# Nanobody variants against a Xanthomonadales DUF5519 family protein

The target was a DUF5519 family protein from Xanthomonadales.

Target sequence: MHALRDTLSRRLRELGVEERAWPGRDDGFASLHFRGKEFAHFHHWSEIDIRLGKDVIKRERLVRAAPSKVHPDRASGSPWFEIALNSTADVDEALRLVKLVVASMERKA

Starting nanobody, numbered sequentially along the chain: QVQLVESGGGLVQAGGSLRLSCAASGFTSRIVLTAWYRQAPGKEREWVAAIFTSGRYTKYADSVKGRFTISRDNAKNTVYLQMNSLKPEDTAVYYCYVLATPDYWGQGTQVTVSA

Here is the predicted structure of the unmutated complex.
Amino acid sequence: MHALRDTLSRRLRELGVEERAWPGRDDGFASLHFRGKEFAHFHHWSEIDIRLGKDVIKRERLVRAAPSKVHPDRASGSPWFEIALNSTADVDEALRLVKLVVASMERKA
Amino acid sequence: QVQLVESGGGLVQAGGSLRLSCAASGFTSRIVLTAWYRQAPGKEREWVAAIFTSGRYTKYADSVKGRFTISRDNAKNTVYLQMNSLKPEDTAVYYCYVLATPDYWGQGTQVTVSA
């Protein structure tokens, strides 16, 4: 049972985000697409990784809580940002950041 | 001050039609999309439909596909929800939602569909 993940997935679909599960995976991995373009993915049931871009990470003053377990060699300048889903506040923050990406992608379309 | 004003709700018999309007004013940031949600007594708020600012991309909940149409009049900065073939289970307060920075919710308009 993955209530925080399920909540986030539902809220993302309401914004026009498409979630694509991978055949043969049972660890919760799924890619996230907007207007056919991947911009994020779930690493597992409790983590989302979002391609925010370096400018957004800097502007929003985002701080990584810990080194990535999934990407232990990820550079500090990476455009990707991980959020662990441990509380409803984490779901809200993930949703806030996705809204920024979706707004940017809609502007370019 | 940002305002979202819903209108067009009312009482209608099953099989009838209503058209909801959401007029937006006072926005200083870019609107990404406008959506309609609804909430029946004792139930969680439910997403119904969305339209992106371009007007070309629309999405619908399965329960309303083929009966409801969302549209946008850019000149009036107004989004409409045309609701046809209404059923008693469509009875709810309908809320306009605007994704911008920050998000905004309207106050809601009551739709009641009698058998």

All structures, and all judgments of whether an edit strengthened, weakened or preserved binding, were computed rather than measured.

Variant 1. The binder's arginine 30 in CDR1 was changed to glutamate, and leucine 99 in CDR3 to glutamine. Neither had known contacts, since the starting design, the first parent, could not be placed reliably on the target. The variant underperformed in silico and was dropped. It too lacked a reliable pose, so no contact explained the result.

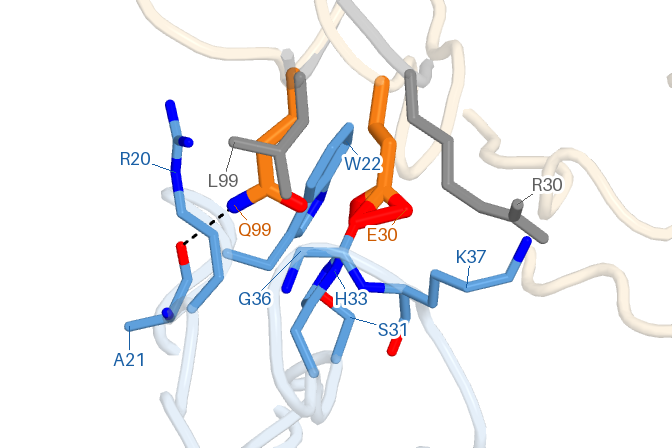
Arginine 30 to glutamate and leucine 99 to glutamine near target Trp22, His33 and Lys37, with the parent laid onto the variant's pose (old side chains gray, new ones orange, target residues blue). Here and below, any dashes link polar atoms that lie close in one sampled model; only those that persist from model to model count as bonds in the text.

Variant 2. Aspartate 103 in CDR3, which had no established partner, became glutamine. The predicted effect was negative, and the parent was kept. The edit removed a negative charge, but with the pose still uncertain, the reason was unclear.

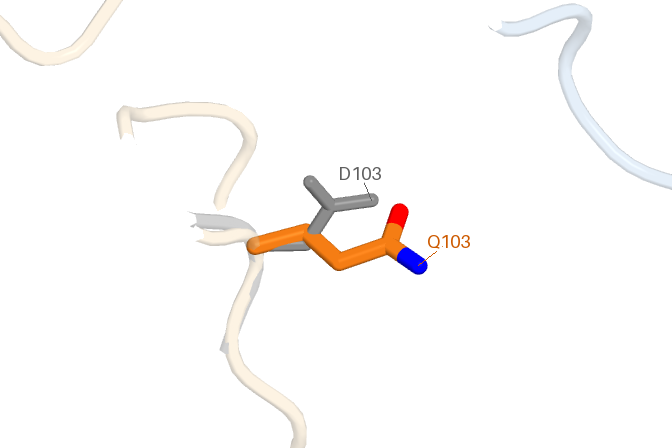
Aspartate 103 to glutamine, with the parent laid onto the variant's pose and no target residue close enough to draw.

Variant 3. Leucine 99 became phenylalanine and aspartate 103 became leucine, again with no known contacts to lose. This variant scored below the parent and was set aside. Making CDR3 more hydrophobic in this way did not produce a settled pose.

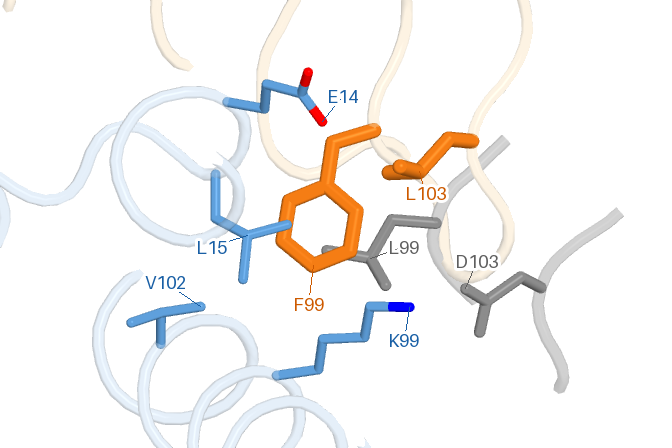
Leucine 99 to phenylalanine and aspartate 103 to leucine, with target Glu14, Leu15, Lys99 and Val102.

Variant 4. In CDR2, whose position on the target was also unknown, phenylalanine 52 became isoleucine and threonine 53 became asparagine. The variant was expected to be a weaker binder and was not kept. Its placement remained doubtful, and the cost of losing the aromatic ring could not be separated from that of the neighboring edit.

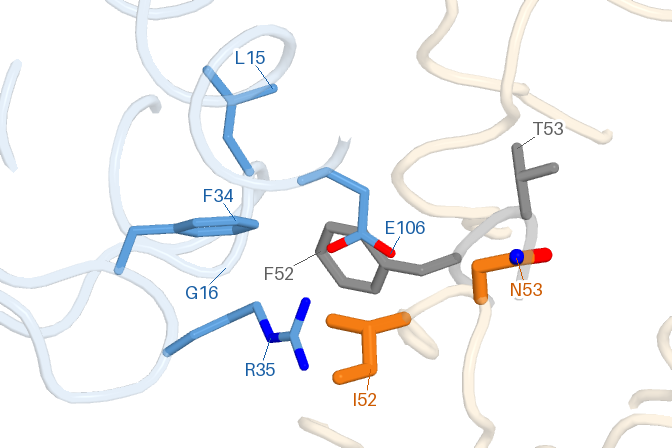
Phenylalanine 52 to isoleucine and threonine 53 to asparagine, with target Leu15, Gly16, Phe34, Arg35 and Glu106.

Variant 5. Leucine 33 in CDR1 became serine and leucine 99 became proline; neither leucine had an assigned contact. The pair underperformed in silico, leaving the parent unchanged. Both edits reduced hydrophobic surface, and proline restricts the backbone, but there was no trustworthy pose against which to test either explanation.

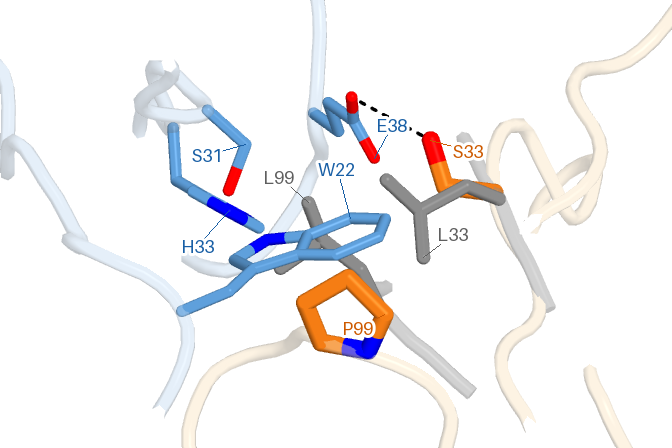
Leucine 33 to serine and leucine 99 to proline near target Trp22, Ser31, His33 and Glu38, with the parent laid onto the variant's pose.

Variant 6. Tyrosine 57 in CDR2, also without a defined contact, became arginine. The variant was predicted to bind far more tightly and became the parent. The nanobody now had a credible pose, yet Arg57 only grazed target Gly16. The gain belonged to this single edit, although so slight a contact did not explain it.

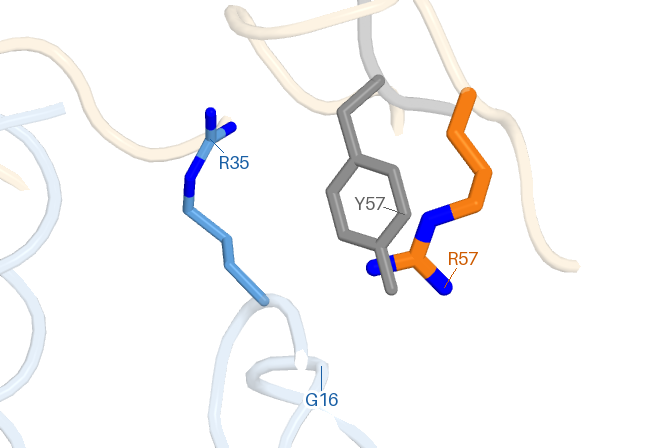
Tyrosine 57 to arginine, with target Gly16 and Arg35.

Variant 7. Arginine 30 became aspartate, and tyrosine 97 in CDR3 became tryptophan. Arg30 had rested against target Arg107, and Tyr97 had formed a hydrogen bond with target Lys99. The predicted effect was positive, and both edits were carried forward. Asp30 made a backbone hydrogen bond to target Arg107, while Trp97 lay against target Leu15. Elsewhere, binder Tyr37 gained packing on target Glu14, and binder Phe52 shifted from target Leu15 and Gly16 to Phe34. Separating two positive charges may have helped, as may covering a leucine with a larger ring, but neither edit was tested alone.

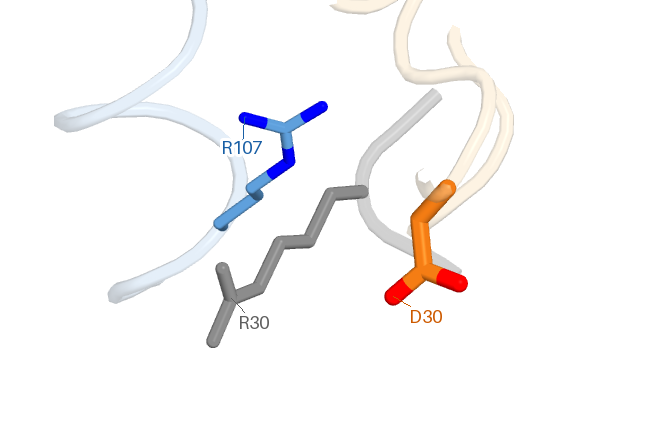
Arginine 30 to aspartate, with target Arg107.

Variant 8. Valine 32 in CDR1 became aspartate and phenylalanine 52 became lysine. Val32 had touched Ala103, Glu106 and Arg107 on a target helix, and Phe52 had touched target Phe34 and Glu106. The variant scored far below the parent and was discarded. It no longer had a dependable pose. Both edits put charges where nonpolar side chains had packed, and the cost of burying them probably outweighed any pairing with the target's charges.

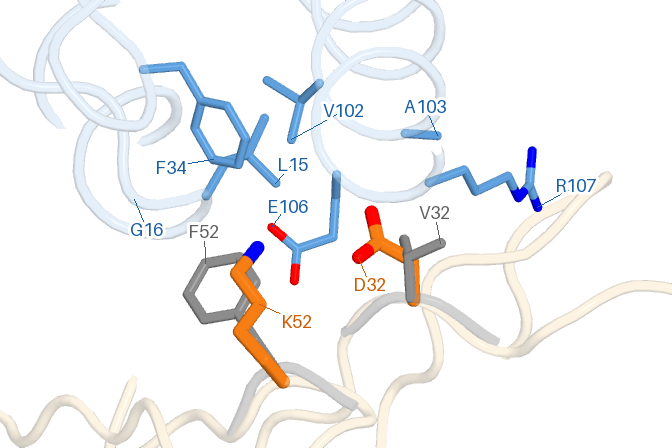
Valine 32 to aspartate and phenylalanine 52 to lysine near target Phe34, Ala103, Glu106 and Arg107, with the variant laid onto the parent's pose.

Variant 9. Aspartate 30, whose contact was the backbone hydrogen bond to target Arg107, became phenylalanine. The variant outperformed the parent in silico and replaced it. Phe30 packed against target Glu106 and Arg107. Binder Phe52 regained target Leu15 and Gly16, and binder Thr53 gained a backbone hydrogen bond to target Glu106, although a few contacts with target Arg107 and Lys99 were lost. Long charged side chains have nonpolar stems, and covering these with a ring appeared to be worth more than offering an opposite charge.

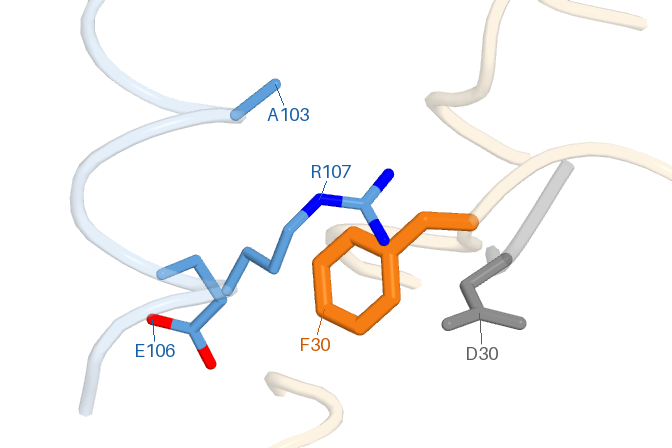
Aspartate 30 to phenylalanine, with target Ala103, Glu106 and Arg107.

Variant 10. Phenylalanine 30, which lay across target Glu106 and Arg107, became tyrosine. The variant was predicted to bind far more weakly, so Phe30 stayed. Of those two partners, Tyr30 kept only Arg107. Binder Tyr37 also lost its packing on target Glu14, and binder Phe52 lost target Leu15 and Gly16. The added hydroxyl may have fitted poorly and shifted the nanobody, which would account for such distant losses.

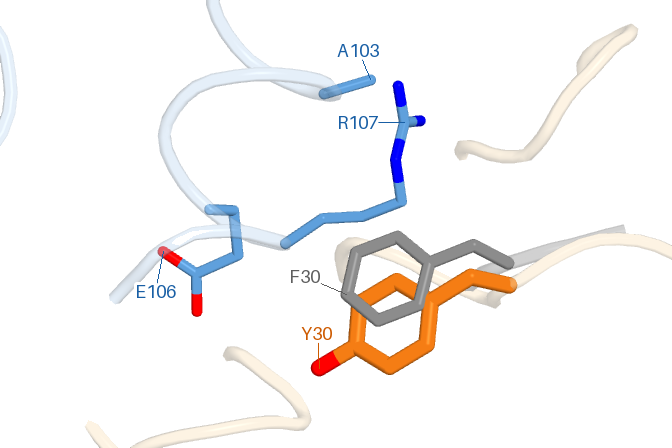
Phenylalanine 30 to tyrosine, with target Ala103, Glu106 and Arg107.

Variant 11. In CDR2, threonine 53 became serine and serine 54 became alanine. Both had made backbone hydrogen bonds to target Glu106; Ser54 had also packed against that residue and bonded to its main chain. The predicted effect was about neutral, and the parent was retained. Each new residue kept its backbone bond to Glu106, and Ala54 touched target Ala109, while binder Phe30 lost its contact with Glu106. This suggested that the loop held the glutamate mainly through its backbone, leaving some freedom among small neutral side chains.

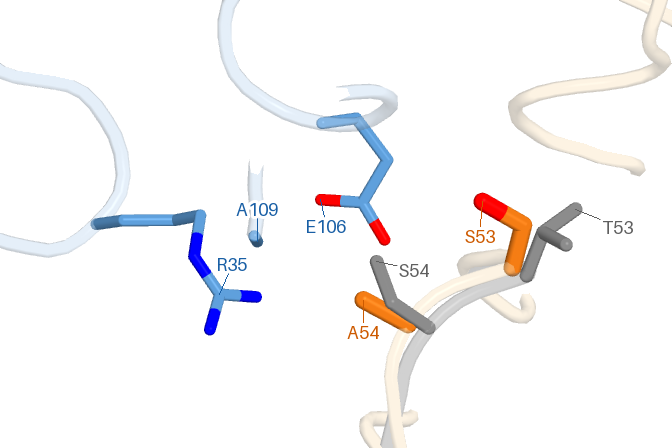
Threonine 53 to serine and serine 54 to alanine, with target Arg35, Glu106 and Ala109.

Variant 12. Leucine 33, which touched target Leu15, became valine, and leucine 99, which touched target Lys99, became proline. The variant was expected to be a weaker binder and was not adopted. Val33 made no lasting contact, and Pro99 packed on target Leu15. Some new contacts appeared, but binder Trp47 lost target Glu14 and binder Lys59 lost target Gly16. Valine may have been too short to reach Leu15, or proline may have reshaped CDR3 unfavorably.

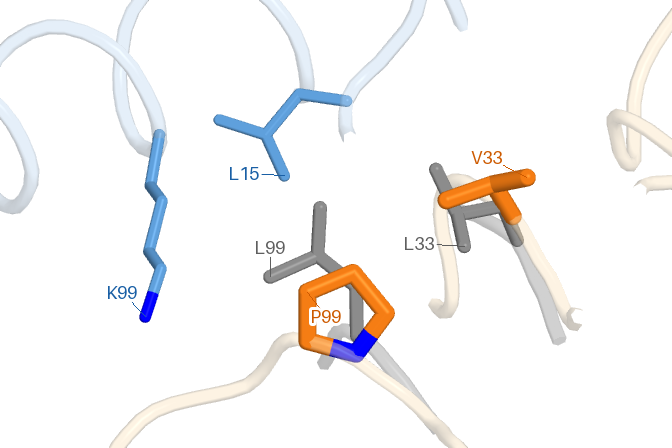
Leucine 33 to valine and leucine 99 to proline, with target Leu15 and Lys99.

Variant 13. Serine 54, with its hydrogen bonds and packing at target Glu106, became aspartate. This variant scored below the parent and was dropped. Asp54 placed a negative charge close to Glu106, binder Thr53 lost its backbone bond to that residue, and binder Phe52 came away from target Leu15 and Gly16. Since alanine had been tolerated in variant 11, repulsion was a likelier cause than the missing hydroxyl.

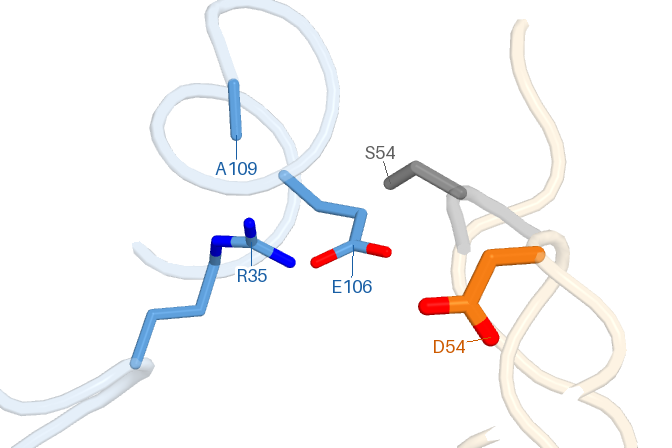
Serine 54 to aspartate, with target Arg35, Glu106 and Ala109.

Variant 14. Phenylalanine 30, packed on target Glu106 and Arg107, became tryptophan. The predicted effect was negative, and the parent stood. Trp30 only brushed target Arg107. Binder Thr53 and Ser54 lost their backbone bonds to target Glu106, and binder Phe52 lost target Leu15. As with tyrosine, a side chain larger than phenylalanine seemed to disturb the fit of CDR2.

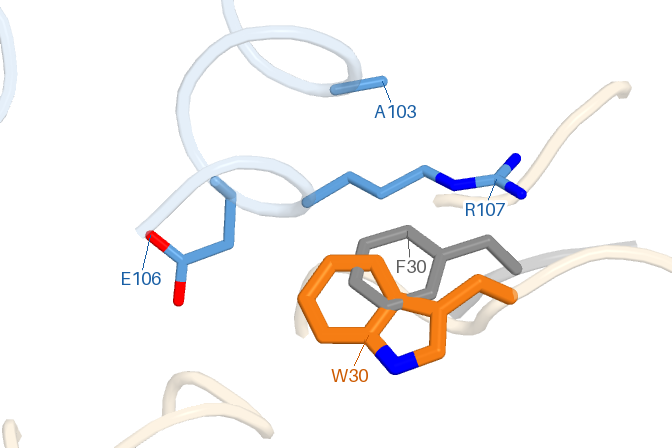
Phenylalanine 30 to tryptophan, with target Ala103, Glu106 and Arg107.

Variant 15. In CDR3, alanine 100 became serine and aspartate 103 became glutamate. Ala100 had no persistent contact, whereas Asp103 formed a salt bridge with target Lys99. The variant was expected to be a stronger binder and became the parent. Glu103 kept the salt bridge and also packed against the lysine, while Ser100 remained without a steady partner. Glutamate's extra methylene plausibly allowed a closer fit, though an effect of serine on the loop could not be excluded.

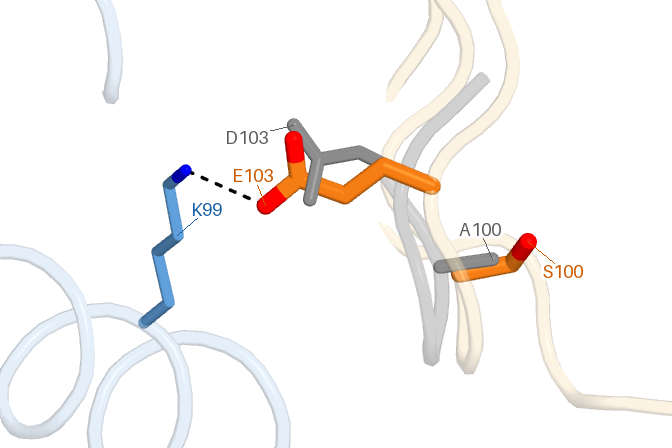
Alanine 100 to serine and aspartate 103 to glutamate, with target Lys99.

Variant 16. Phenylalanine 30 became valine and arginine 57 became glutamine. Phe30 had covered target Glu106 and Arg107. In this parent, Arg57 formed a salt bridge with target Glu106 and lay against target Arg35 despite their like charges. The variant underperformed in silico by a wide margin and was discarded. Val30 still touched both partners, but Gln57 made no stable contact. Binder Phe52 lost its packing on target Glu106, and binder Thr53 its backbone bond to it. Loss of the salt bridge was a likely cause, although the smaller residue at position 30 may have contributed.

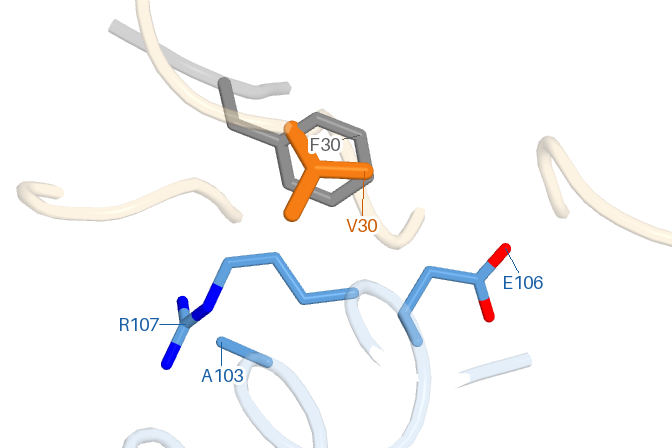
Phenylalanine 30 to valine, with target Ala103, Glu106 and Arg107.

Variant 17. Valine 32, which packed on target Ala103 and Glu106, became alanine. The variant was predicted to bind more weakly and was not kept. Ala32 touched the same residues, and binder Thr53 gained a hydrogen bond to target Glu106. However, binder Ser54 lost its backbone bond to that glutamate, binder Arg57 lost its salt bridge, and binder Tyr37 lost its packing on target Glu14. Valine's bulk probably helped hold the spacing that these contacts needed.

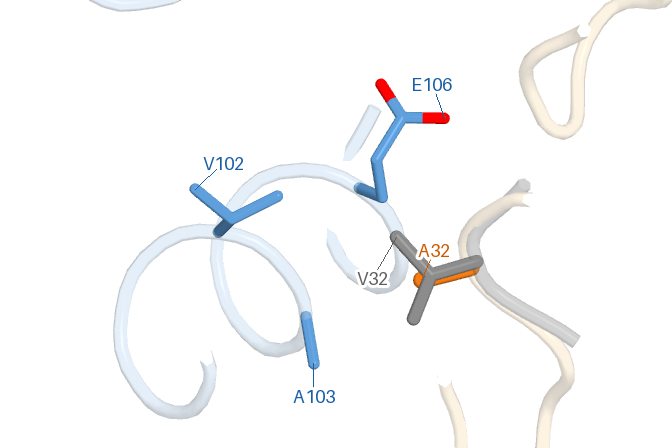
Valine 32 to alanine, with target Val102, Ala103 and Glu106.

The best design overall was variant 15, which carried Phe30, Arg57, Trp97, Ser100 and Glu103. It scored far above the starting design, and its interface was modelled with confidence.

Final sequence: QVQLVESGGGLVQAGGSLRLSCAASGFTSFIVLTAWYRQAPGKEREWVAAIFTSGRRTKYADSVKGRFTISRDNAKNTVYLQMNSLKPEDTAVYYCWVLSTPEYWGQGTQVTVSA

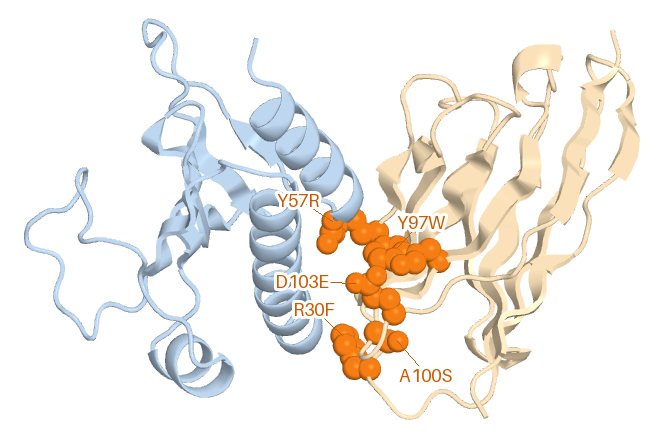
The whole final complex, with the target pale blue, the binder pale orange and the side chains that differ from the start as orange spheres.

The predictions favored a binder built around target Glu106, with backbone hydrogen bonds from small neutral residues at binder positions 53 and 54, a salt bridge from Arg57, and nonpolar packing from Phe30, Val32 and Phe52. Target Leu15 was covered by the binder's hydrophobic Leu33, Phe52 and Trp97, and target Lys99 was met by binder Leu99 and the acidic Glu103. The binder's framework residues Tyr37 and Trp47 held target Glu14, while its Lys59 paired with target Glu18.

The predictions disfavored rings larger than phenylalanine at binder position 30, shrinking Val32 to alanine, and a negative charge at position 54. Paired edits also argued, less directly, against putting charges at positions 32 and 52, shortening Leu33, replacing Leu99 or giving up Arg57.